Client: The target is an anti-sigma factor antagonist from a Rhodospirillaceae bacterium: MEMNLEEVGSISRFILNGKLDAKGAEQIELRFTAAVSGRTKVAIDLAAVDYISSIGIRILVVAGKTVARRGGKLVMFSASETVAKILMAAGVTDFLPLLEDWAAASQSFA

My starting design is a 65-residue minibinder: SEEIRRLKRMIRDNEEEIRRLERLVAEEEAAGLAGLAEAAGVSNAELLRIARAIREKAKEILADQ

Co-folded model of the target and the binder:
């Protein structure tokens, strides 16, 4: 699992690549959590994410709570069909919006 | 197919995670700590609910293959 951070205007775009399973979460958790803690407009790019486990979802939920405490918002976008179904079944998409693409994600902060 | 293999691996790994979480939740209940660890994050009980929901969804997707 790799993570790259890209600042697009006021929005912080976190580009995830690989599997966000127990090992993938362990590989990025410290850096991801630190990077999220000071930000209020966070967009998680899931286009290159093959799979997400319950541990991976926990990392995203905790990050979303951190951003929300600062008055901000964390959204996800561009998930594959399988990953999208998993996220919806986990019941987290009401709290962490899952959007179609970057255009929708960026517009959600307008 | 690659998607079928991915789904089967996901279910296997998820079942291992469910067993681990079941032990953690049982330990918390036995120690009288149920619900106390939730204050700042996602509780083990909530994580277990999520893991089970993922298992059920993955099995549904696999059955449709």
């Amino acid at each position: 699992m790799e993570m790259n951070l890209e600042e697009v205007g006021s929005i912080s775009r976190f580009i995830l690549n690989g599997k966000l399973d127990a090992k993938g979460a362990e590989q990025i958790e410290l850096r991801f959590t630190a990077a999220v803690s000071g930000r209020t407009k966070v967009a998680i790019d899931l286009a290159a994410v093959d799979y997400i486990s319950s541990i991976g979802i926990r990392i995203l939920v905790v990050a979303g709570k951190t951003v929300a405490r600062r008055g901000g918002k964390l959204v996800m976008f561009s998930a594959s069909e399988t990953v999208a179904k998993i996220l919806m079944a986990a019941g987290v998409t009401d709290f962490l919006p899952l959007l179609e693409d970057w255009a929708a994600a960026s517009q959600s902060f307008a | 197919s690659e998607e079928i293999r991915r789904l089967k691996r996901m279910i296997r790994d998820n079942e291992e995670e469910i067993r681990r979480l079941e032990r953690l939740v049982a330990e918390e209940e036995a120690a009288g700590l149920a619900g106390l660890a939730e204050a700042a994050g996602v509780s083990n009980a909530e994580l277990l609910r999520i893991a089970r929901a993922i298992r059920e969804k993955a099995k549904e997707i696999l059955a449709d293959q």

How does it sit?

Consultant: All structures and outcomes here are computed predictions, not measurements. The binder's first helix lies against target Tyr51, Ile55 and Ile86. Its loop reaches target Arg58, Val61 and Lys65, and its second helix covers target Ser54, Ile57, Lys85, Ile86 and Ala89. Each mutant is built on the reference, the best design so far.

Client: Binder Glu3 hydrogen-bonds to target Thr82, Asn44 has no steady contact, and Ala51 grazes target Ser54. Are E3D, N44M and A51H tolerated together?

Consultant: No, predicted affinity falls sharply, and no reliable bound arrangement emerges. Histidine may crowd target Ser54, but the substitutions cannot be judged separately.

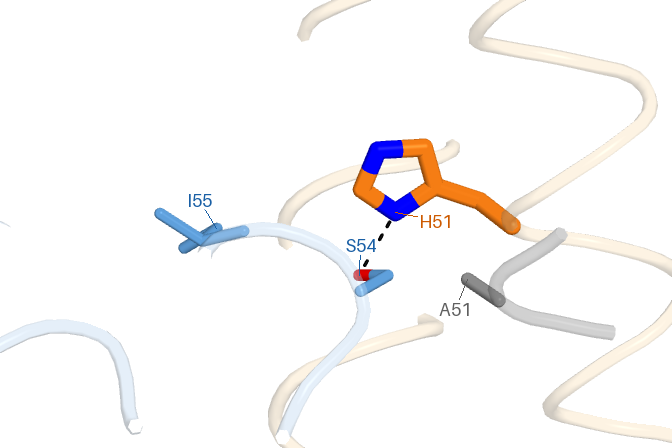
A51H beside target Ser54 and Ile55, with the old side chain gray, the new one orange and target residues blue. Each close-up shows one of several predicted models, with close polar atoms joined by dashes; some don't hold up in repeat predictions, and the text doesn't count them.

Client: Binder Glu17 rests on target Ile55, and Ile61 on target Lys85. Suppose E3Q, E17W and I61E were introduced?

Consultant: Binding would probably weaken greatly. The complex is too uncertain to read; tryptophan's bulk or a charge replacing hydrophobic packing could be responsible.

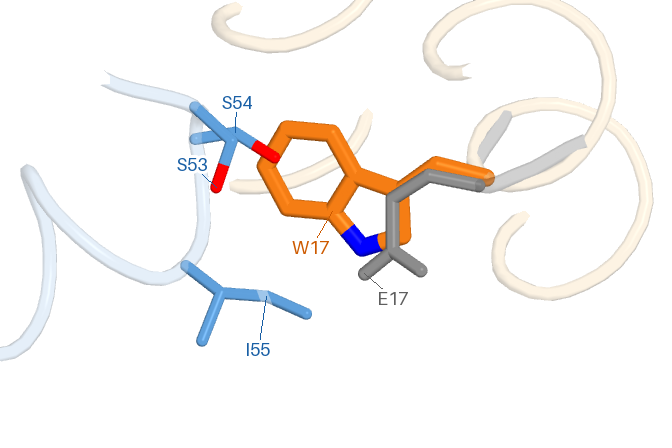
E17W, overlaid on the reference pose, near target Ser53, Ser54 and Ile55.

Client: Characterise E17K, R20L and I61L. Binder Arg20 has no consistent partner.

Consultant: Severely impaired binding is predicted, with no dependable pose. Reversing the charge at binder position 17 is one unproven explanation.

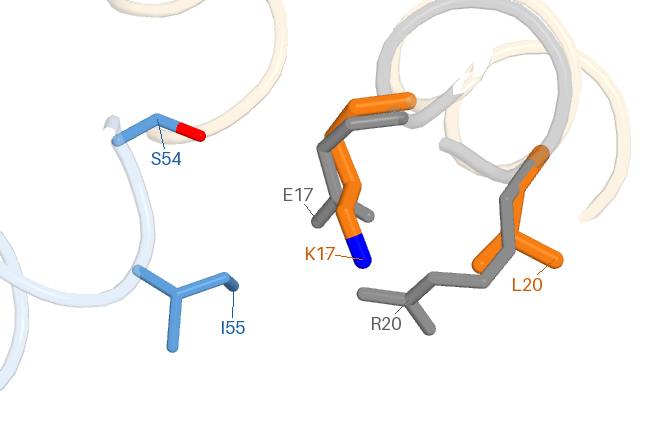
E17K and R20L near target Ser54 and Ile55.

Client: Binder Arg49 hydrogen-bonds to the backbone of target Ala90. Do E17I and R49K cost us anything?

Consultant: Predicted binding holds about level. Ile17 only brushes target Ser54 and Ile55, and Lys49 loses the bond, while binder Asp13 gains one to target Tyr51. Neither original side chain seems essential.

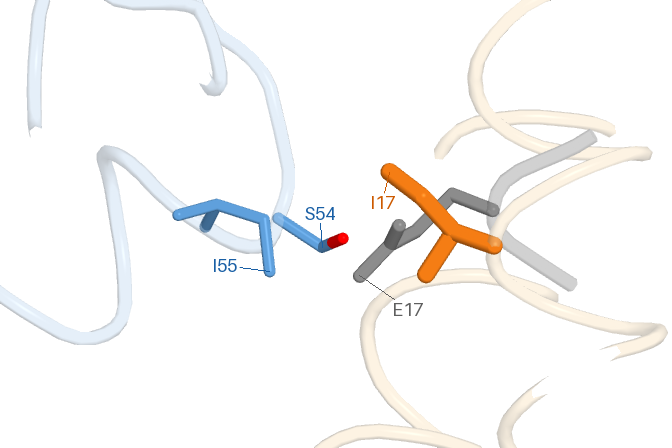
E17I beside target Ser54 and Ile55.

Client: Binder Leu47 lies against target Ser54 and Arg58, and Lys57 against target Lys85, Ile86 and Ala89. How would you classify L47Q, R49Q and K57I?

Consultant: Strongly affinity-reducing in the prediction, with no trustworthy placement. Polar glutamine and branched isoleucine may poorly replace those two packing side chains.

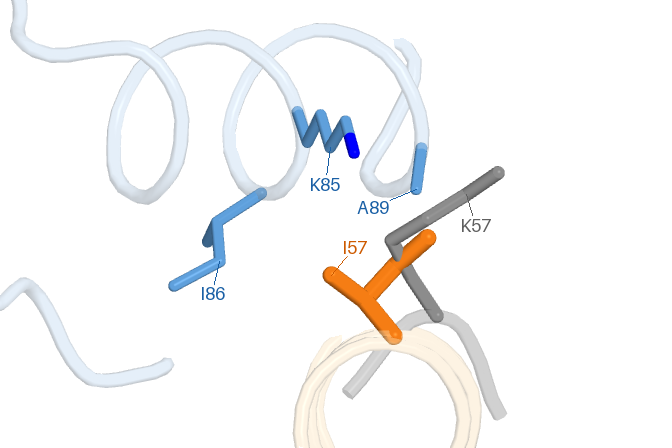
K57I beside target Lys85, Ile86 and Ala89.

Client: Neither binder Asn14 nor loop residue Ala40 touches the target steadily. What happens with N14A and A40G?

Consultant: Predicted binding improves greatly, making this the new reference. Ala14 still has no steady contact, and Gly40 skims target Lys65 and Arg69. Binder Arg9 gains a salt bridge to target Asp21, and Asp13 a hydrogen bond to target Tyr51. Alanine may stabilise the helix and glycine relax the loop, though neither is tested alone.

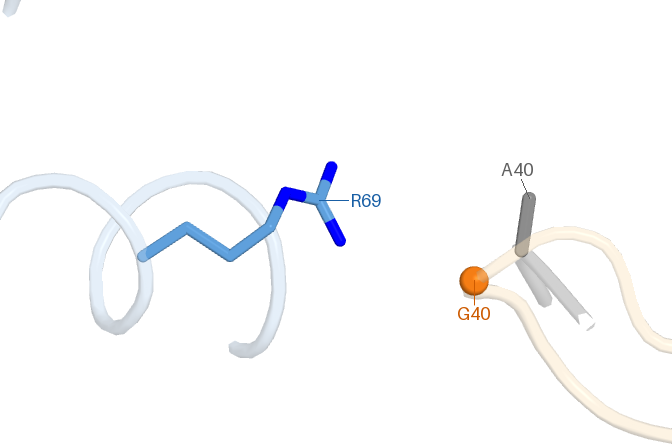
A40G near target Arg69.

Client: Binder Arg9 also leans on target Tyr51, while Ala39 has no steady contact. Can the reference take R9W and A39Y?

Consultant: No, predicted affinity drops. Trp9 contacts target Lys19, Asp21 and Tyr51 but cannot form the salt bridge. Tyr39 hydrogen-bonds to target Glu29 and nestles against Arg58 and Val62. The lost charge pair may outweigh that added packing.

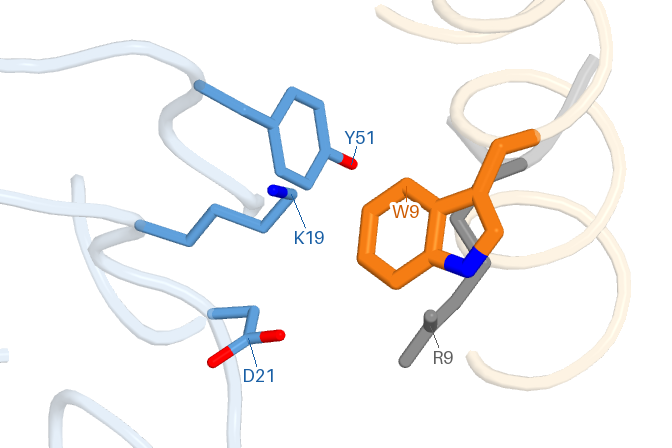
R9W among target Lys19, Asp21 and Tyr51.

Client: Binder Arg6 forms a salt bridge with target Asp50, close to the similarly charged Lys19. What if we introduce R6W, with E17V beside target Ile55?

Consultant: Binding would probably weaken. Trp6 bonds to the backbone of target Asp50 and touches Tyr51, Thr82 and Val83, while Val17 still meets target Ile55. Both substitutions remove charge, which extra surface contact may not repay.

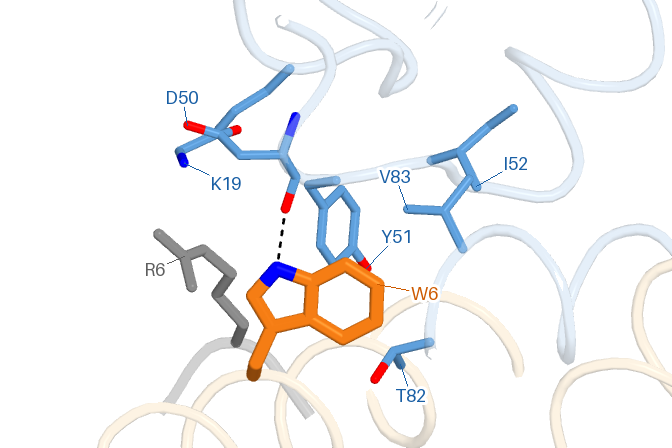
R6W near target Asp50, Tyr51, Thr82 and Val83.

Client: What about R6S, R9F and D13M, replacing the binder's partners for target Asp50, Asp21 and Tyr51?

Consultant: Predicted binding is badly impaired. Ser6 loses contact, Phe9 rests on target Lys19, and Met13 scarcely reaches target Tyr51. Losing both salt bridges and the hydrogen bond probably leaves the first helix poorly anchored.

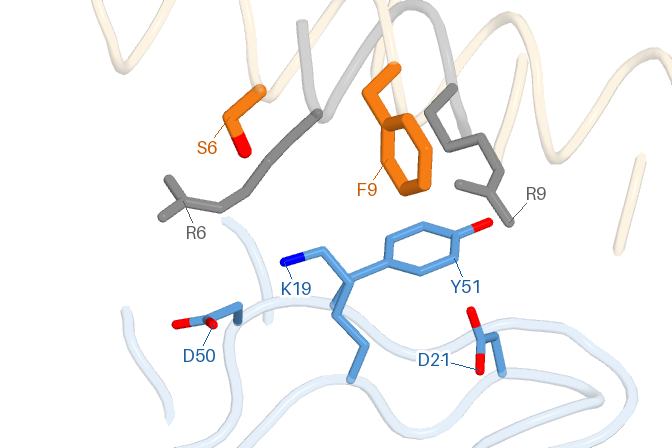
R9F and R6S near target Lys19, Asp21, Asp50 and Tyr51.

Client: Binder Met10 covers target Tyr51 and Ile86, and Ile54 contacts target Ser53, Ser54, Ile57 and Ile86. Is there a cost to M10K, I54S and I61W?

Consultant: Yes, a large predicted loss, with no credible docking. Lysine and serine probably strip the hydrophobic centre from the interface, though tryptophan may contribute.

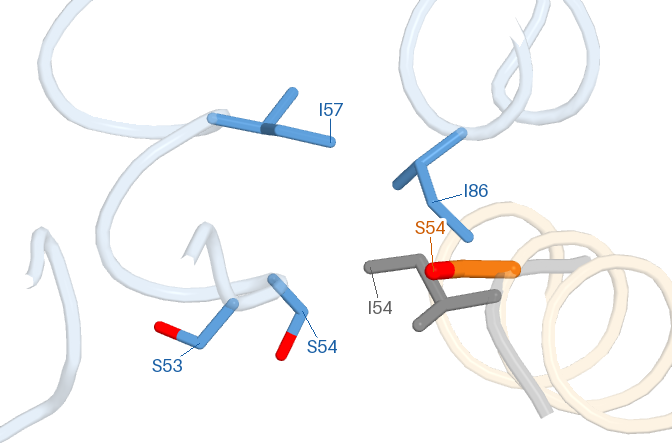
I54S, overlaid on the reference pose, among target Ser53, Ser54, Ile57 and Ile86.

Client: Classify R6P, R9I and A51V, which alter those two salt-bridging arginines and the alanine by target Ser54.

Consultant: Strongly affinity-reducing, by prediction, and the pose is unresolved. Neither replacement for arginine can pair with aspartate, and proline may distort the helix.

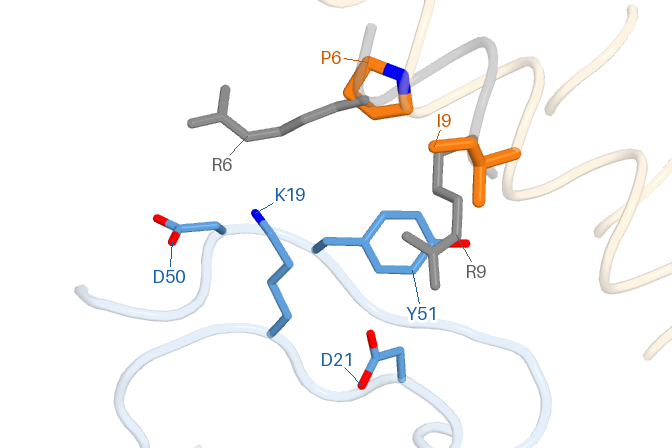
R6P and R9I near target Lys19, Asp21, Asp50 and Tyr51.

Client: Binder Ala58 just reaches target Ile86. What happens with A58L plus R49A, at the arginine bonded to target Ala90?

Consultant: Predicted binding is roughly unchanged. Leu58 settles on target Ile86, and binder Glu17 gains hydrogen bonds to target Ser53 and Ser54. These may offset losing the bonds from binder positions 3 and 49 and Arg9's salt bridge.

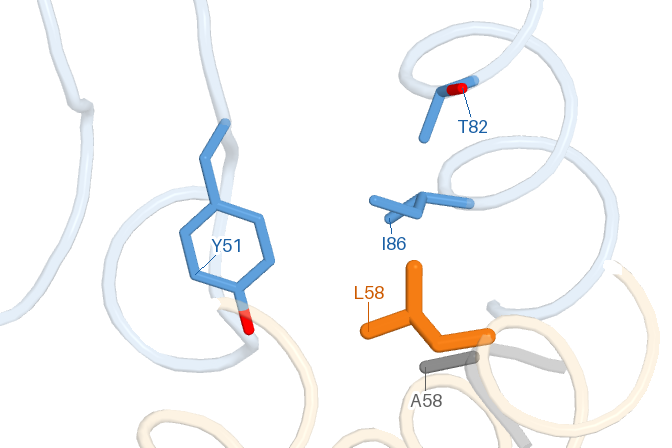
A58L near target Tyr51, Thr82 and Ile86.

Client: Binder Ala53 lightly touches target Ala89 and Ala90. Is A53I tolerated alongside I61Q, by target Lys85?

Consultant: No, predicted affinity falls steeply. Ile53 presses on target Ala89 and Gln61 hydrogen-bonds to target Thr82, but binder Glu3 loses its bond there and Arg9 leaves target Asp21 and Tyr51. The substitutions may shift the binder's seating.

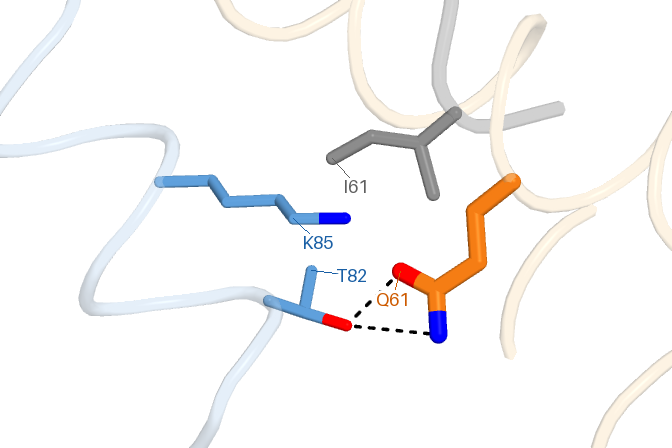
I61Q near target Thr82 and Lys85.

Client: Suppose L47V and K57A shortened the side chains lying on target Arg58 and Ile86?

Consultant: Binding would likely weaken. Val47 keeps leucine's partners, whereas Ala57 leaves target Lys85 and hardly reaches Ile86 and Ala89. That suggests lysine's long hydrocarbon stem matters.

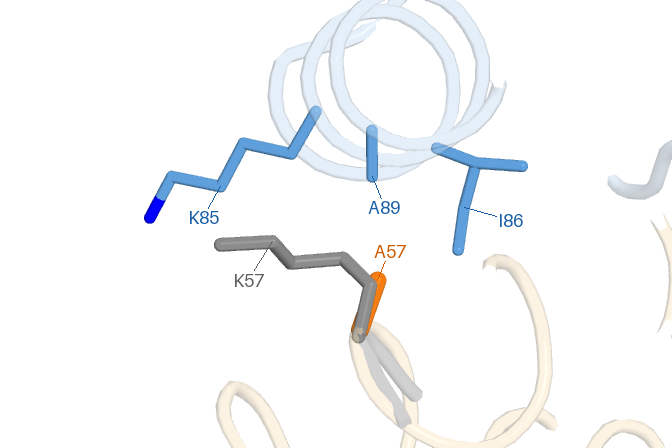
K57A near target Lys85, Ile86 and Ala89.

Client: Binder Gly40 skims target Lys65 and Arg69, and Gly41's backbone bonds to that lysine. Characterise G40W and G41E with I61Q.

Consultant: Greatly impaired binding is predicted, without a convincing pose. The loop may need glycine's flexibility, but I61Q also appeared in an earlier weakened mutant.

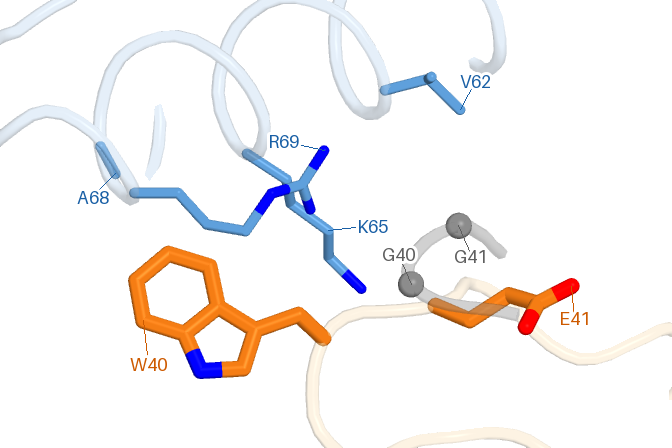
G40W and G41E, overlaid on the reference pose, near target Val62, Lys65, Ala68 and Arg69.

Client: Binder Glu38 forms a salt bridge with target Lys65. Do we pay for E38K, with A53I and A58E near target Ala89 and Ile86?

Consultant: Yes, heavily, in the prediction. Lys38 loses the bridge, Ile53 meets target Ala89, and Glu58 hydrogen-bonds to target Tyr51. Binder Glu3 and Arg9 again lose their polar links, so crowding by Ile53, shared with the earlier mutant, is plausible.

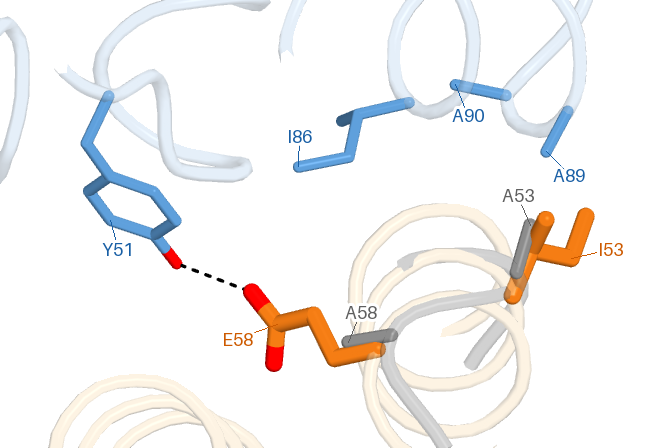
A53I and A58E near target Tyr51, Ile86, Ala89 and Ala90.

Client: Binder Ala39 has no steady partner, Leu47 meets target Ser54 and Arg58, and Ile61 meets target Lys85. Where do A39Y, L47V and I61M fall?

Consultant: They are predicted to enhance affinity, and this becomes the reference. Tyr39 bonds to target Glu29 and covers Arg58 and Val62. Val47 keeps its partners, and Met61 spans target Thr82 and Lys85. Binder Val42 adds target Val62 and Lys65, although Gly41's bond disappears. Broader packing probably helps, but A39Y and L47V each appeared in a weaker mutant, so no single substitution earns the credit.

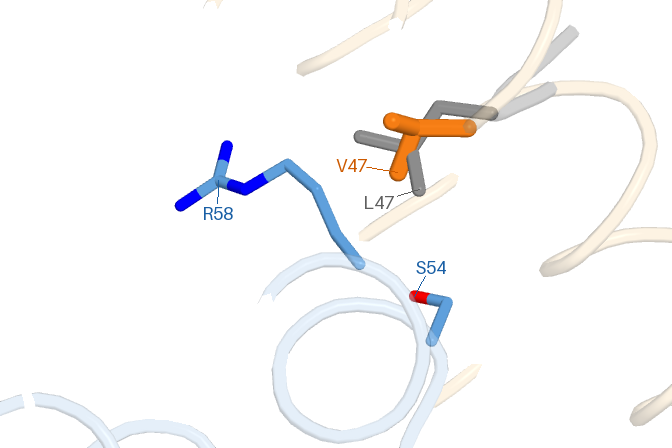
L47V beside target Ser54 and Arg58.

Client: Binder Arg20 now grazes target Ile55, and Gly40 grazes target Val62, Lys65 and Arg69. What happens with R20M and G40T?

Consultant: Predicted binding gets weaker. Neither new residue holds a contact, and the binder's Tyr39 hydrogen bond and Arg9 salt bridge vanish. Branched threonine may reshape the loop, though R20M could contribute.

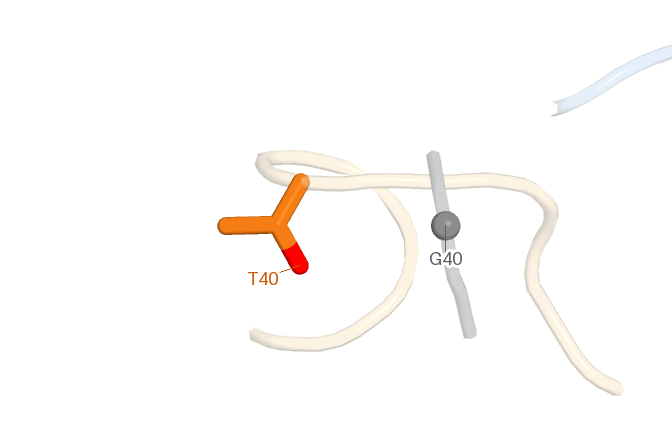
G40T, with the reference binder overlaid on the new pose and no target residue close enough to draw.

Client: Which design comes out best?

Consultant: The one carrying N14A, A39Y, A40G, L47V and I61M, predicted to bind far better than the start: SEEIRRLKRMIRDAEEEIRRLERLVAEEEAAGLAGLAEYGGVSNAEVLRIARAIREKAKEMLADQ

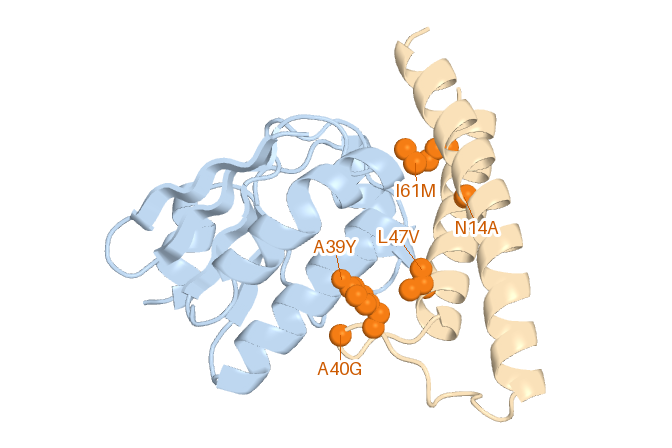
The final complex, with the target pale blue, the binder pale orange and substituted side chains as orange spheres.

Client: So what does this target want?

Consultant: The predictions favor a hydrophobic centre, with binder Met10, Ile50 and Ile54 covering target Tyr51, Ile57 and Ile86. They favor long side chains, Lys57 and Met61, along target Lys85, and compact Val47 against target Ser54 and Arg58. On the first helix, Arg6, Arg9 and Asp13 suit target Asp50, Asp21 and Tyr51. In the loop, the preferred combination is aromatic Tyr39, flexible Gly40 and hydrophobic Val42, facing the target helix that carries Arg58 and Val62. Binder position 49 looks forgiving.

Since substitutions always came in groups, the cautions are inferences: avoid polar residues in the centre, uncharged replacements for Arg6 and Arg9, and added bulk at binder positions 40, 51 and 53.